The target is a YD repeat-containing protein from Amphritea.

Target sequence: MADLQKYNHFYLSYSGIKLPLKLVGPLELSEIENRNTFFASIEDDQGRVTEIAKVVYNEIELHHHYRYHDDDQSLVEAVITADGETHTIQY

Starting nanobody, numbered sequentially along its chain: QVQLQESGGGLVQPGGSLRLSCAASGSIARYTEVGWYRQAPGKQREPVAISFSSVYPGYAEPVKGRFTISRDNAQNKVYLQMNSLKPEDTAVYYCWLQSPRTNEESWGQGTQVTVSS

In silico complex, binder last:
């Protein structure tokens, strides 16, 4: 069962391939009740997305964790988990 | 600024294959994000495939399983192997890279791919 309590934003999908993923189609919490697939995210104090989860049938199918340089939007690291495999991208 | 030049485009029948090459004028090893975009007539330029360093490729959904990106940092080249081509893959394909800290982009001039019966 996916731990949705830590996520504070929900979305229909994302656009593009570039990291961090750009989430699109904001959803209210009540709207995800009727969906088999949706995206969830966490932001840091600067409004930068630090985690993204693709939730499919109450399981996290894809997870991204982003770490940023202290003073800008530039990534230091992206950790991608999908299909039981984890990939670490250094910037 | 690194300059990029694509080659390998052309006309191909549906179900066919093409391999695109991109030659860079300098080192690409320091660029985390290197890849390919495309622009079909009347559409916005869209990402197709991005190599994140040498460890992870990302693909747009319509091309997953059919296209394969690779890069050769030693020779400063990027490739796109396109298999099982469809008419909707018809577009100008652009080689692209982005500096990780400055977000400065470099683009090739593009190579036309036409998939038609």
């Amino acid at each position: 069962m996916a731990d949705l309590q830590k996520y504070n934003h929900f979305y229909l999908s994302y656009s593009g391939i570039k990291l961090p993923l750009k989430l699109v189609g904001p959803l209210e919490l009540s709207e995800i009740e009727n969906r088999n697939t949706f995206f969830a995210s966490i932001e840091d104090d600067q409004g930068r997305v630090t985690e993204i989860a693709k939730v499919v049938y109450n399981e996290i199918e894809l997870h991204h964790h982003y770490r940023y340089h202290d003073d800008d939007q530039s990534l230091v690291e992206a950790v991608i988990t999908a299909d039981g495999e984890t990939h670490t991208i250094q910037y | 600024q690194v300059q990029l030049q694509e080659s390998g485009g052309g006309l191909v029948q549906p179900g066919g294959s093409l391999r695109l090459s991109c030659a860079a004028s300098g080192s690409i090893a320091r660029y985390t994000e290197v890849g390919w975009y495309r622009q079909a007539p009347g559409k916005q330029r869209e990402p197709v495939a991005i190599s994140f360093s040498s460890v992870y490729p990302g693909y747009a959904e319509p091309v997953k399983g059919r296209f394969t990106i690779s890069r050769d940092n030693a020779q400063n080249k990027v490739y796109l192997q396109m298999n099982s081509l469809k008419p909707e893959d018809t577009a100008v394909y652009y080689c692209w890279l982005q500096s990780p800290r400055t977000n400065e982009e470099s683009w090739g001039q593009g190579t036309q791919v036409t998939v038609s019966s």

All structures and outcomes here are model predictions, not experimental measurements.

Trial 1 makes the substitution F52R in CDR2, and the predicted effect is negative. The binder's Phe52 rests against target Leu19 and Ile89. Arginine keeps those contacts and adds a hydrogen bond to the target's Ile17 backbone, while binder Arg101 loses its hold on target His69. Placing a charge among hydrophobic side chains may cost more than the new bond returns. The starting design remains the current lead.

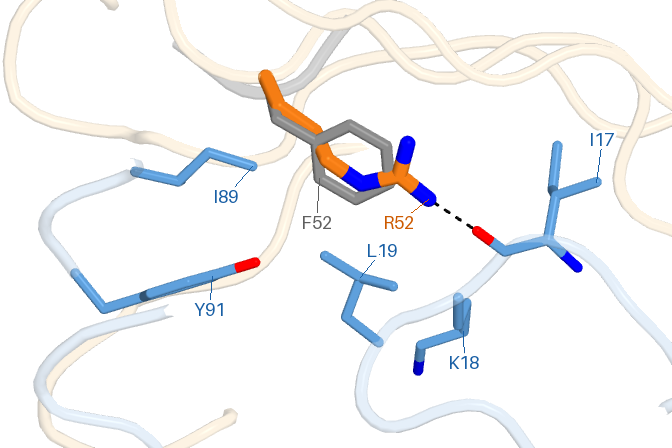
F52R, with the old side chain in gray, the new one in orange, and target residues including Ile17, Leu19 and Ile89 in blue. Here and below, any dashes link polar atoms that lie close in one sampled model; a bond that most other predictions lack is treated as absent in the text.

Trial 2 tests P100Y in CDR3. The modelled interaction gets much weaker. Binder Pro100 lies against target Tyr91, and the variant cannot be placed reliably on the target. Tyrosine may be too bulky here, or the loop may depend on proline's rigidity.

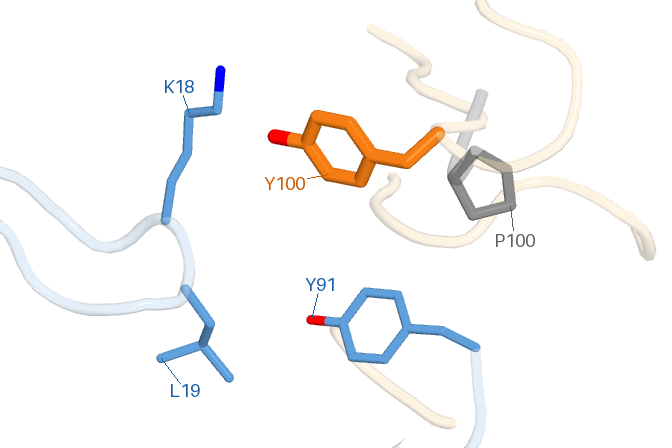
P100Y, overlaid on the earlier pose, with target Lys18, Leu19 and Tyr91.

Trial 3 combines Y56L and G58F in CDR2 with P100T, and the variant is expected to be a much weaker binder. In the current lead, Tyr56 meets target Ile80, His87 and Ile89, Gly58 grazes target Ile17, and Pro100 touches target Tyr91. No dependable complex emerges, so the loss cannot be assigned to any one substitution.

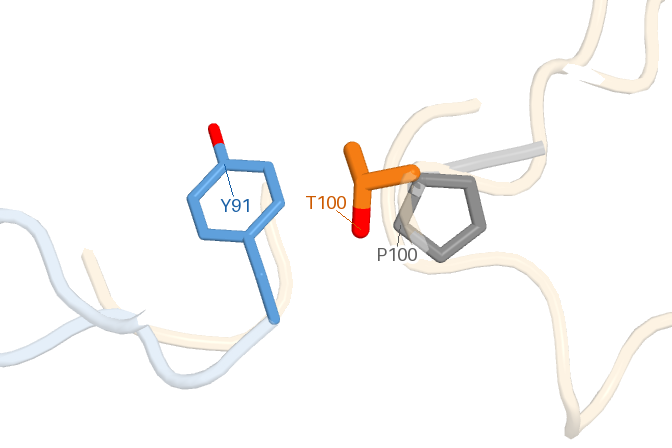
P100T, overlaid on the earlier pose, beside target Tyr91.

Trial 4 brings E33I, I50D and W96D, one in each CDR, with a strongly negative predicted effect. Binder Glu33 ordinarily hydrogen-bonds to target Tyr91, while binder Ile50 covers target Ile17 and joins binder Trp96 against target Lys18. The variant's placement is uncertain. Aspartates might seem suited to a nearby lysine, but they probably cannot replace the nonpolar surface removed.

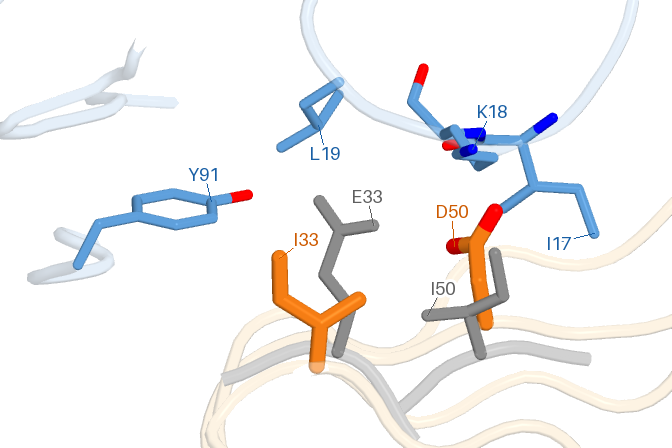
E33I and I50D, overlaid on the earlier pose, with target Ile17, Lys18, Leu19 and Tyr91.

Trial 5 makes S53A, G58N and Y59M in CDR2, and the modelled interaction gets stronger. Where glycine hardly reaches target Ile17, Asn58 lies against it and hydrogen-bonds to its backbone. Binder Ala53 only brushes target Ile89 and Gln90, and Met59 stays as marginal as the tyrosine it replaces. Elsewhere, binder Phe52 gains contact with target Lys18 and the binder's Val55 backbone bonds to target His87, though binder Glu105 loses its salt bridge to target Lys18. Asn58 is a plausible contributor, but this trial does not isolate it. The variant becomes the current lead.

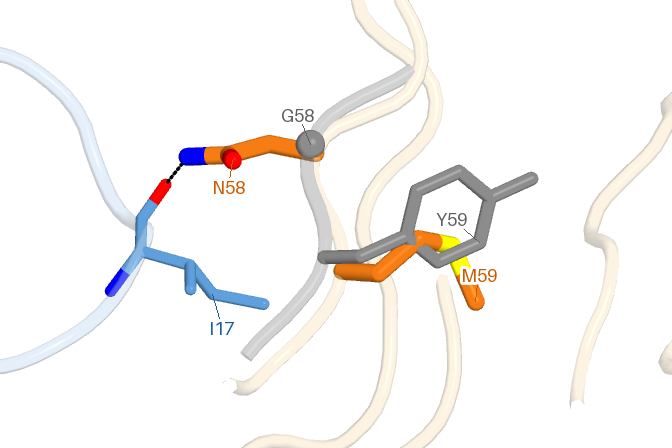
G58N and Y59M beside target Ile17.

Trial 6 introduces T32D in CDR1 along with F52Y and Y56F. The predicted effect is positive. The binder shifts on the target, and Phe56, lacking tyrosine's hydroxyl, sits in a largely hydrophobic patch of target Leu19, Leu21, Leu62, His64 and Ile80. Binder Tyr52 stays against target Leu19 and Ile89 and bonds to the Ile17 backbone, as arginine does in trial 1, but with an uncharged ring. Binder Asp32 touches target Ile89, giving up threonine's contact with Tyr91 and bond to the Gln90 backbone.

In the new pose, binder Tyr37 hydrogen-bonds to target Lys18 as binder Trp96 leaves it. Binder Ala53 settles against target His87 and Ile89, and the binder's Val55 backbone bond is lost. Credit belongs to the substitutions as a set, and all are carried forward.

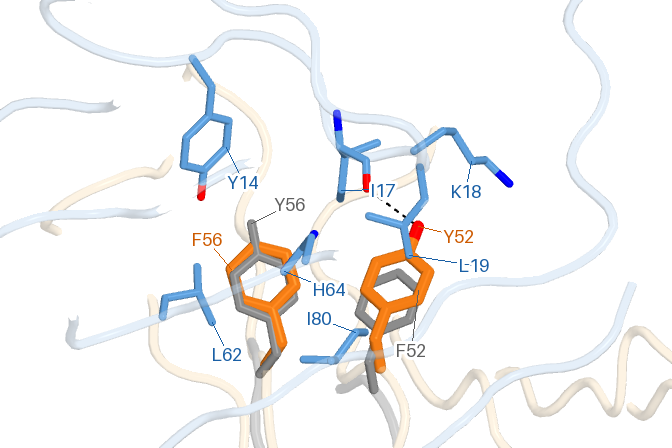
F52Y and Y56F, with the old binder overlaid on the new pose, among target Ile17, Leu19, Leu62, His64 and Ile80.

Trial 7 tries E33F, V55N and F56W, and the modelled interaction becomes far weaker. Binder Phe33 touches target Ile89 in place of glutamate's bond to Tyr91. Binder Asn55 loses valine's packing against target Ile80 and His87 and merely skims Ala82, Asp83 and Glu85. Trp56 keeps most of phenylalanine's contacts, but binder Tyr37 and Ile50 let go of target Lys18. Lost nonpolar packing and an oversized ring could both contribute.

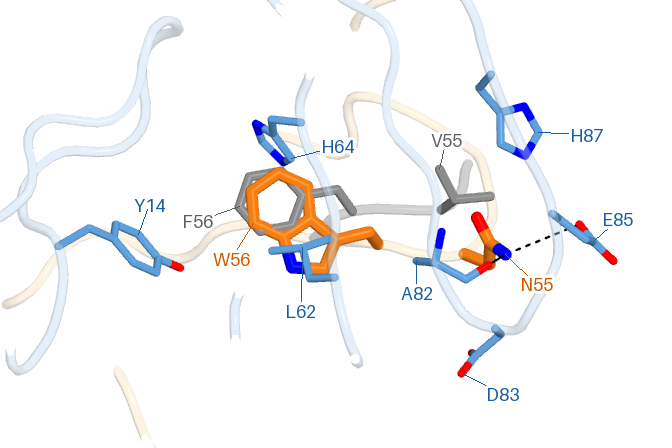
F56W and V55N with target Leu62, His64, Ala82, Asp83, Glu85 and His87.

Trial 8 tests A53E alone, and the predicted effect is strongly negative. The binder's Ala53 methyl group sits against target His87 and Ile89, whereas the glutamate variant finds no convincing pose. There is probably too little room for a long, charged side chain.

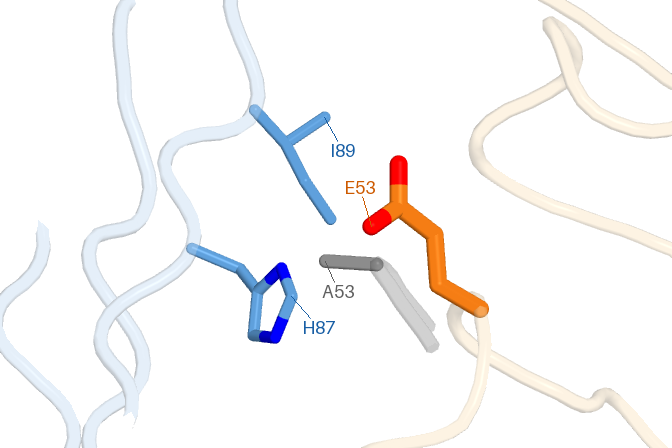
A53E beside target His87 and Ile89.

Trial 9, with R30G, Y52F and N58G, is expected to give a far weaker binder. In the current lead, Arg30 has no steady partner, Tyr52 bonds to the target's Ile17 backbone, and Asn58 now bonds to target Tyr14 and the backbone of Gly16 and Ile17. The variant has no reliable pose, plausibly because the groups making these hydrogen bonds are removed together.

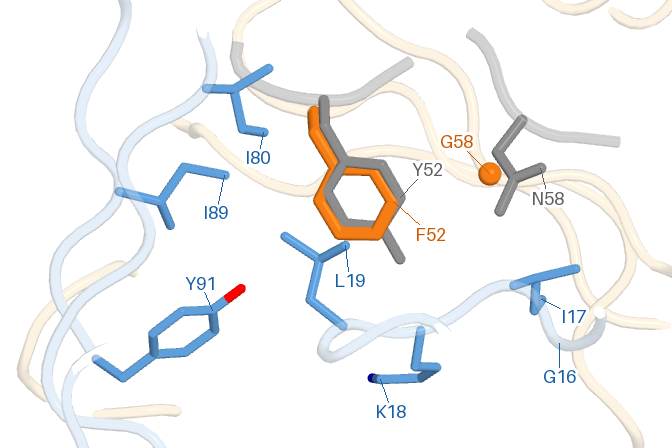
Y52F and N58G with target Gly16, Ile17, Leu19, Ile80 and Ile89.

Trial 10 makes F56H. The modelled interaction gets much weaker. Binder Phe56 occupies the patch around target Leu21, Leu62 and Ile80, and with histidine the complex is too uncertain to read. A smaller, more polar ring is presumably a poor match for those aliphatic side chains.

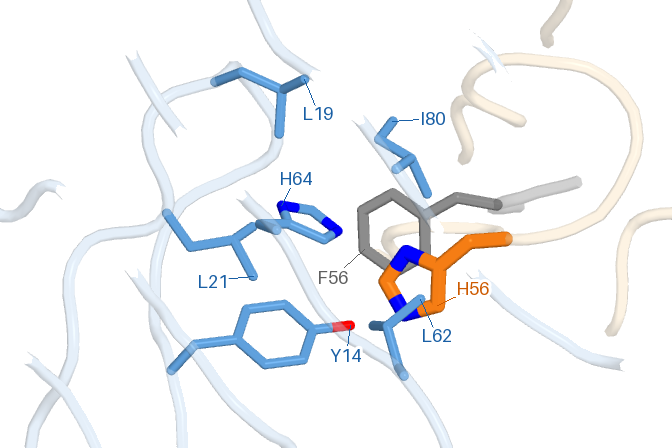
F56H among target Leu19, Leu21, Leu62, His64 and Ile80.

Trial 11 tests A53G, and the predicted effect is positive. Glycine gives up alanine's packing against target His87 and Ile89, keeping only a light touch on His87. Its binder neighbours gain, however: Asp32 hydrogen-bonds to target His87, Tyr52 reaches target Ile80, and Val55 meets target Glu85. Binder Glu33 loses its bond to target Tyr91, and binder Phe56 leaves target Leu19. Removing the methyl group may let the loop settle more closely, which would also fit the glutamate result. This variant is now the current lead.

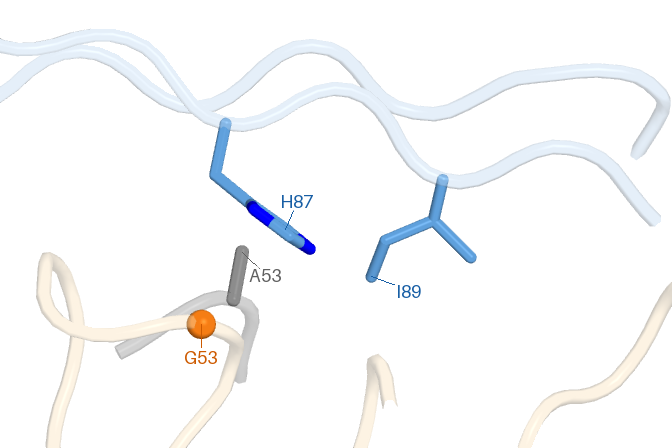
A53G beside target His87 and Ile89.

Trial 12 makes R101G in CDR3, leaving the modelled interaction essentially unchanged. Binder Arg101 by now lies against target Gln90 and shares a backbone-to-backbone hydrogen bond with it. Glycine loses the packing but keeps the bond, suggesting that the side chain adds little. The current lead retains arginine.

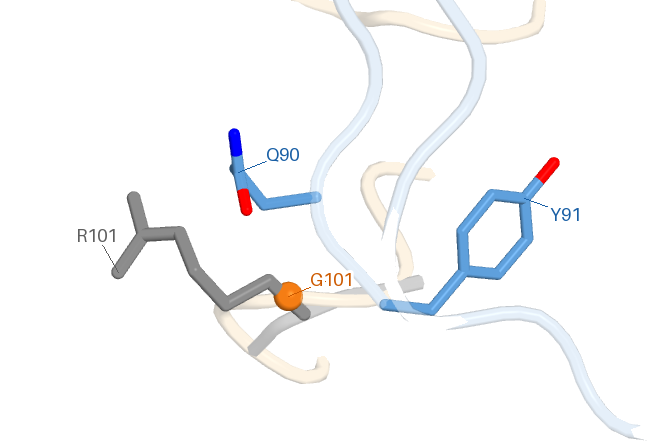
R101G beside target Gln90 and Tyr91.

Trial 13 combines D32S, Y52F and S54N, for a strongly negative predicted effect. The binder loses the Asp32 carboxylate that bonds to target His87 and the Tyr52 hydroxyl that bonds to target Ile17, while its Ser54 has no stable contact to lose. Those missing bonds are a reasonable explanation, although there is no trustworthy pose to check it against.

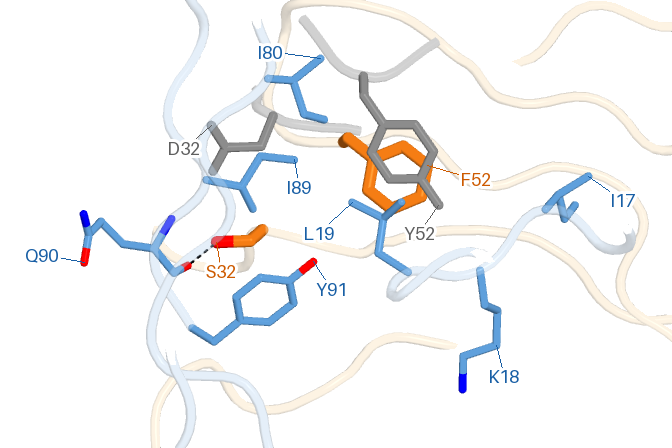
Y52F and D32S with target Ile17, Leu19, Ile80, Ile89 and Gln90.

Trial 14 groups R30G, Y52F and M59Y, and the result is expected to be a much weaker binder. Binder position 30 still lacks a steady contact, and position 59 still only grazes target Ile17. Phe52 keeps tyrosine's hydrophobic contacts and adds target Lys18, but cannot bond to the Ile17 backbone. Binder Pro100 comes away from target Ile89 and Tyr91, while binder Glu33 regains Tyr91. The missing hydroxyl is the likeliest cause, though the accompanying substitutions leave that unproven.

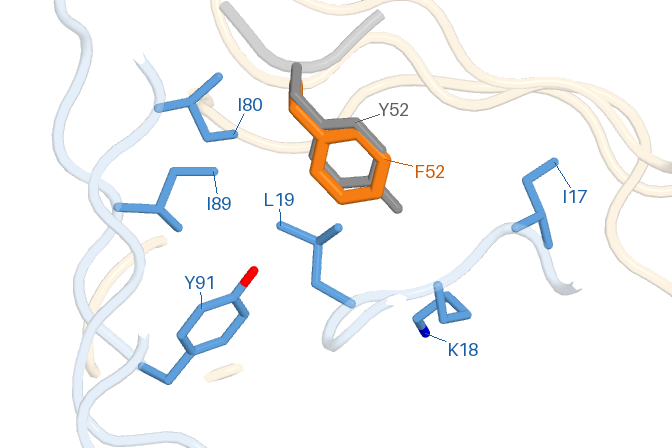
Y52F with target Ile17, Lys18, Leu19, Ile80, Ile89 and Tyr91.

Trial 15 takes N58G on its own, and the modelled interaction gets far weaker. Binder Asn58 rests against target Tyr14 and Ile17, hydrogen-bonding to Tyr14 and to the Gly16 and Ile17 backbone. Glycine leaves only a faint contact with Ile17. With nothing else changed, this supports a central role for the amide, whose ability to donate and accept hydrogen bonds suits an exposed loop backbone.

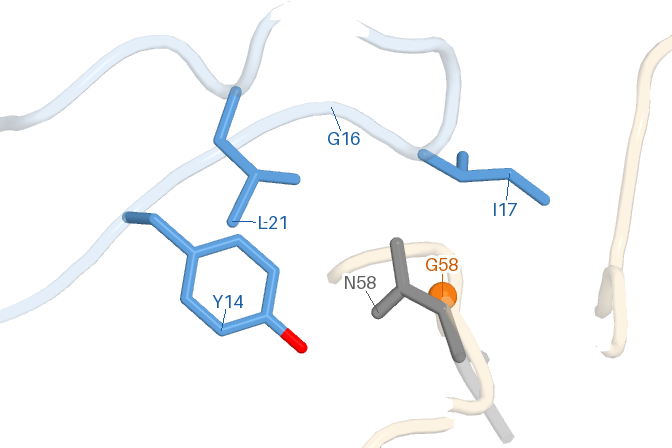
N58G with target Tyr14, Gly16, Ile17 and Leu21.

Trial 16 tests V55Y. The predicted effect is large and negative. Binder Val55 fits against target Ile80, Glu85 and His87, and tyrosine keeps Glu85 and His87 but loses Ile80. A compact, branched side chain seems to fit these strands better than a long aromatic one.

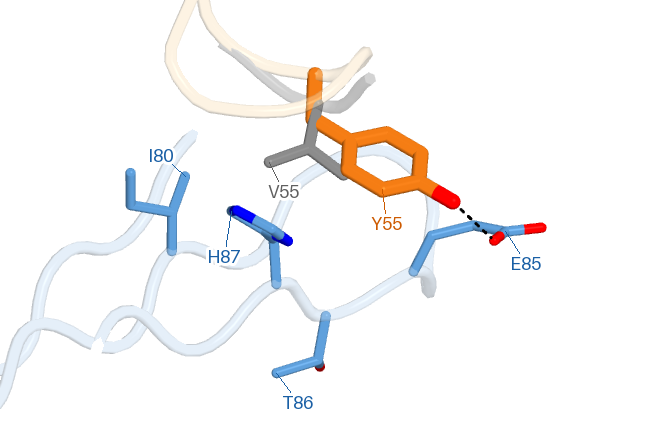
V55Y with target Ile80, Glu85, Thr86 and His87.

Trial 17 makes F56L, and a much weaker binder is expected. Leucine holds on to target Leu62 and Ile80 but no longer reaches Leu21 or His64. Binder Val55 picks up target Thr81, Ala82 and Thr86 without making up the difference. Hydrophobicity alone appears insufficient at binder position 56, where the reach and flat shape of a phenyl ring probably matter too.

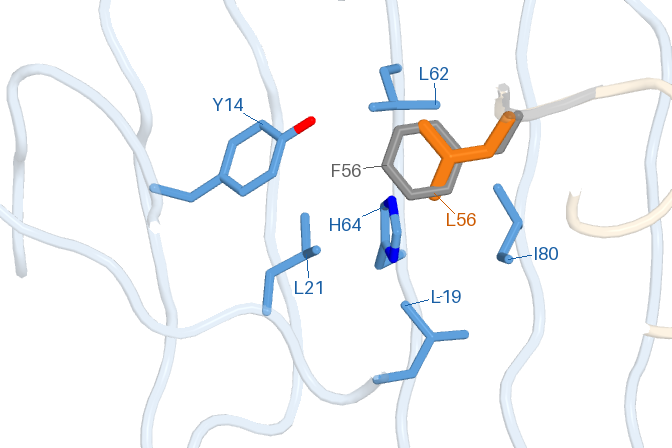
F56L among target Leu21, Leu62, His64 and Ile80.

The best design overall is the current lead from trial 11. It carries T32D, F52Y, S53G, Y56F, G58N and Y59M, has a confidently predicted interface, and is expected to be a much stronger binder than the starting nanobody.

Final sequence: QVQLQESGGGLVQPGGSLRLSCAASGSIARYDEVGWYRQAPGKQREPVAISYGSVFPNMAEPVKGRFTISRDNAQNKVYLQMNSLKPEDTAVYYCWLQSPRTNEESWGQGTQVTVSS

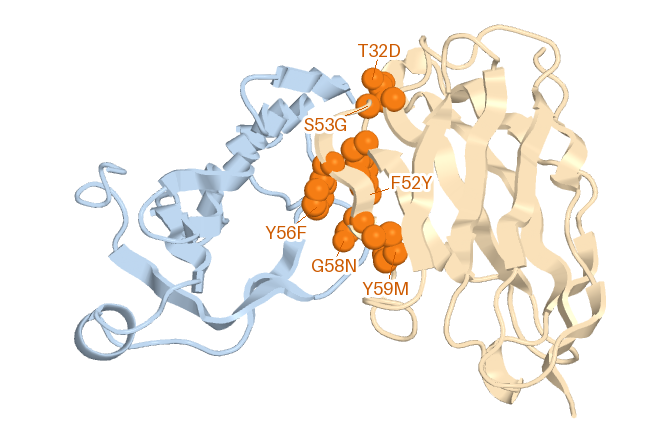
The final complex, with the target in pale blue, the binder in pale orange, and side chains that differ from the start as orange spheres.

Against this target, the predictions favor a CDR2 that combines hydrophobic packing on the strands with hydrogen bonds to the loop at target Gly16 and Ile17. Binder position 56 does best with phenylalanine against target Leu21, Leu62, His64 and Ile80. Binder position 58 calls for asparagine, bonding to the loop backbone and target Tyr14. Tyrosine appears preferred at binder position 52, where it bonds to the same loop while covering target Leu19, Ile80 and Ile89, although that evidence comes from combined substitutions. Small residues complete the fit near target His87, with glycine at binder position 53 and valine at 55.

Around this core, binder Asp32 bonds to target His87, and framework residues Tyr37, Pro47 and Ile50 hold the target loop at Ile17 and Lys18. Binder Pro100 lies against target Ile89 and Tyr91, while binder position 101 seems to need only its backbone to engage target Gln90. The predictions disfavor arginine at binder position 52, glutamate at 53, a bulky tyrosine at 55 or 100, histidine or leucine at 56, and changes that strip away the hydrogen bonds to the target's loop backbone.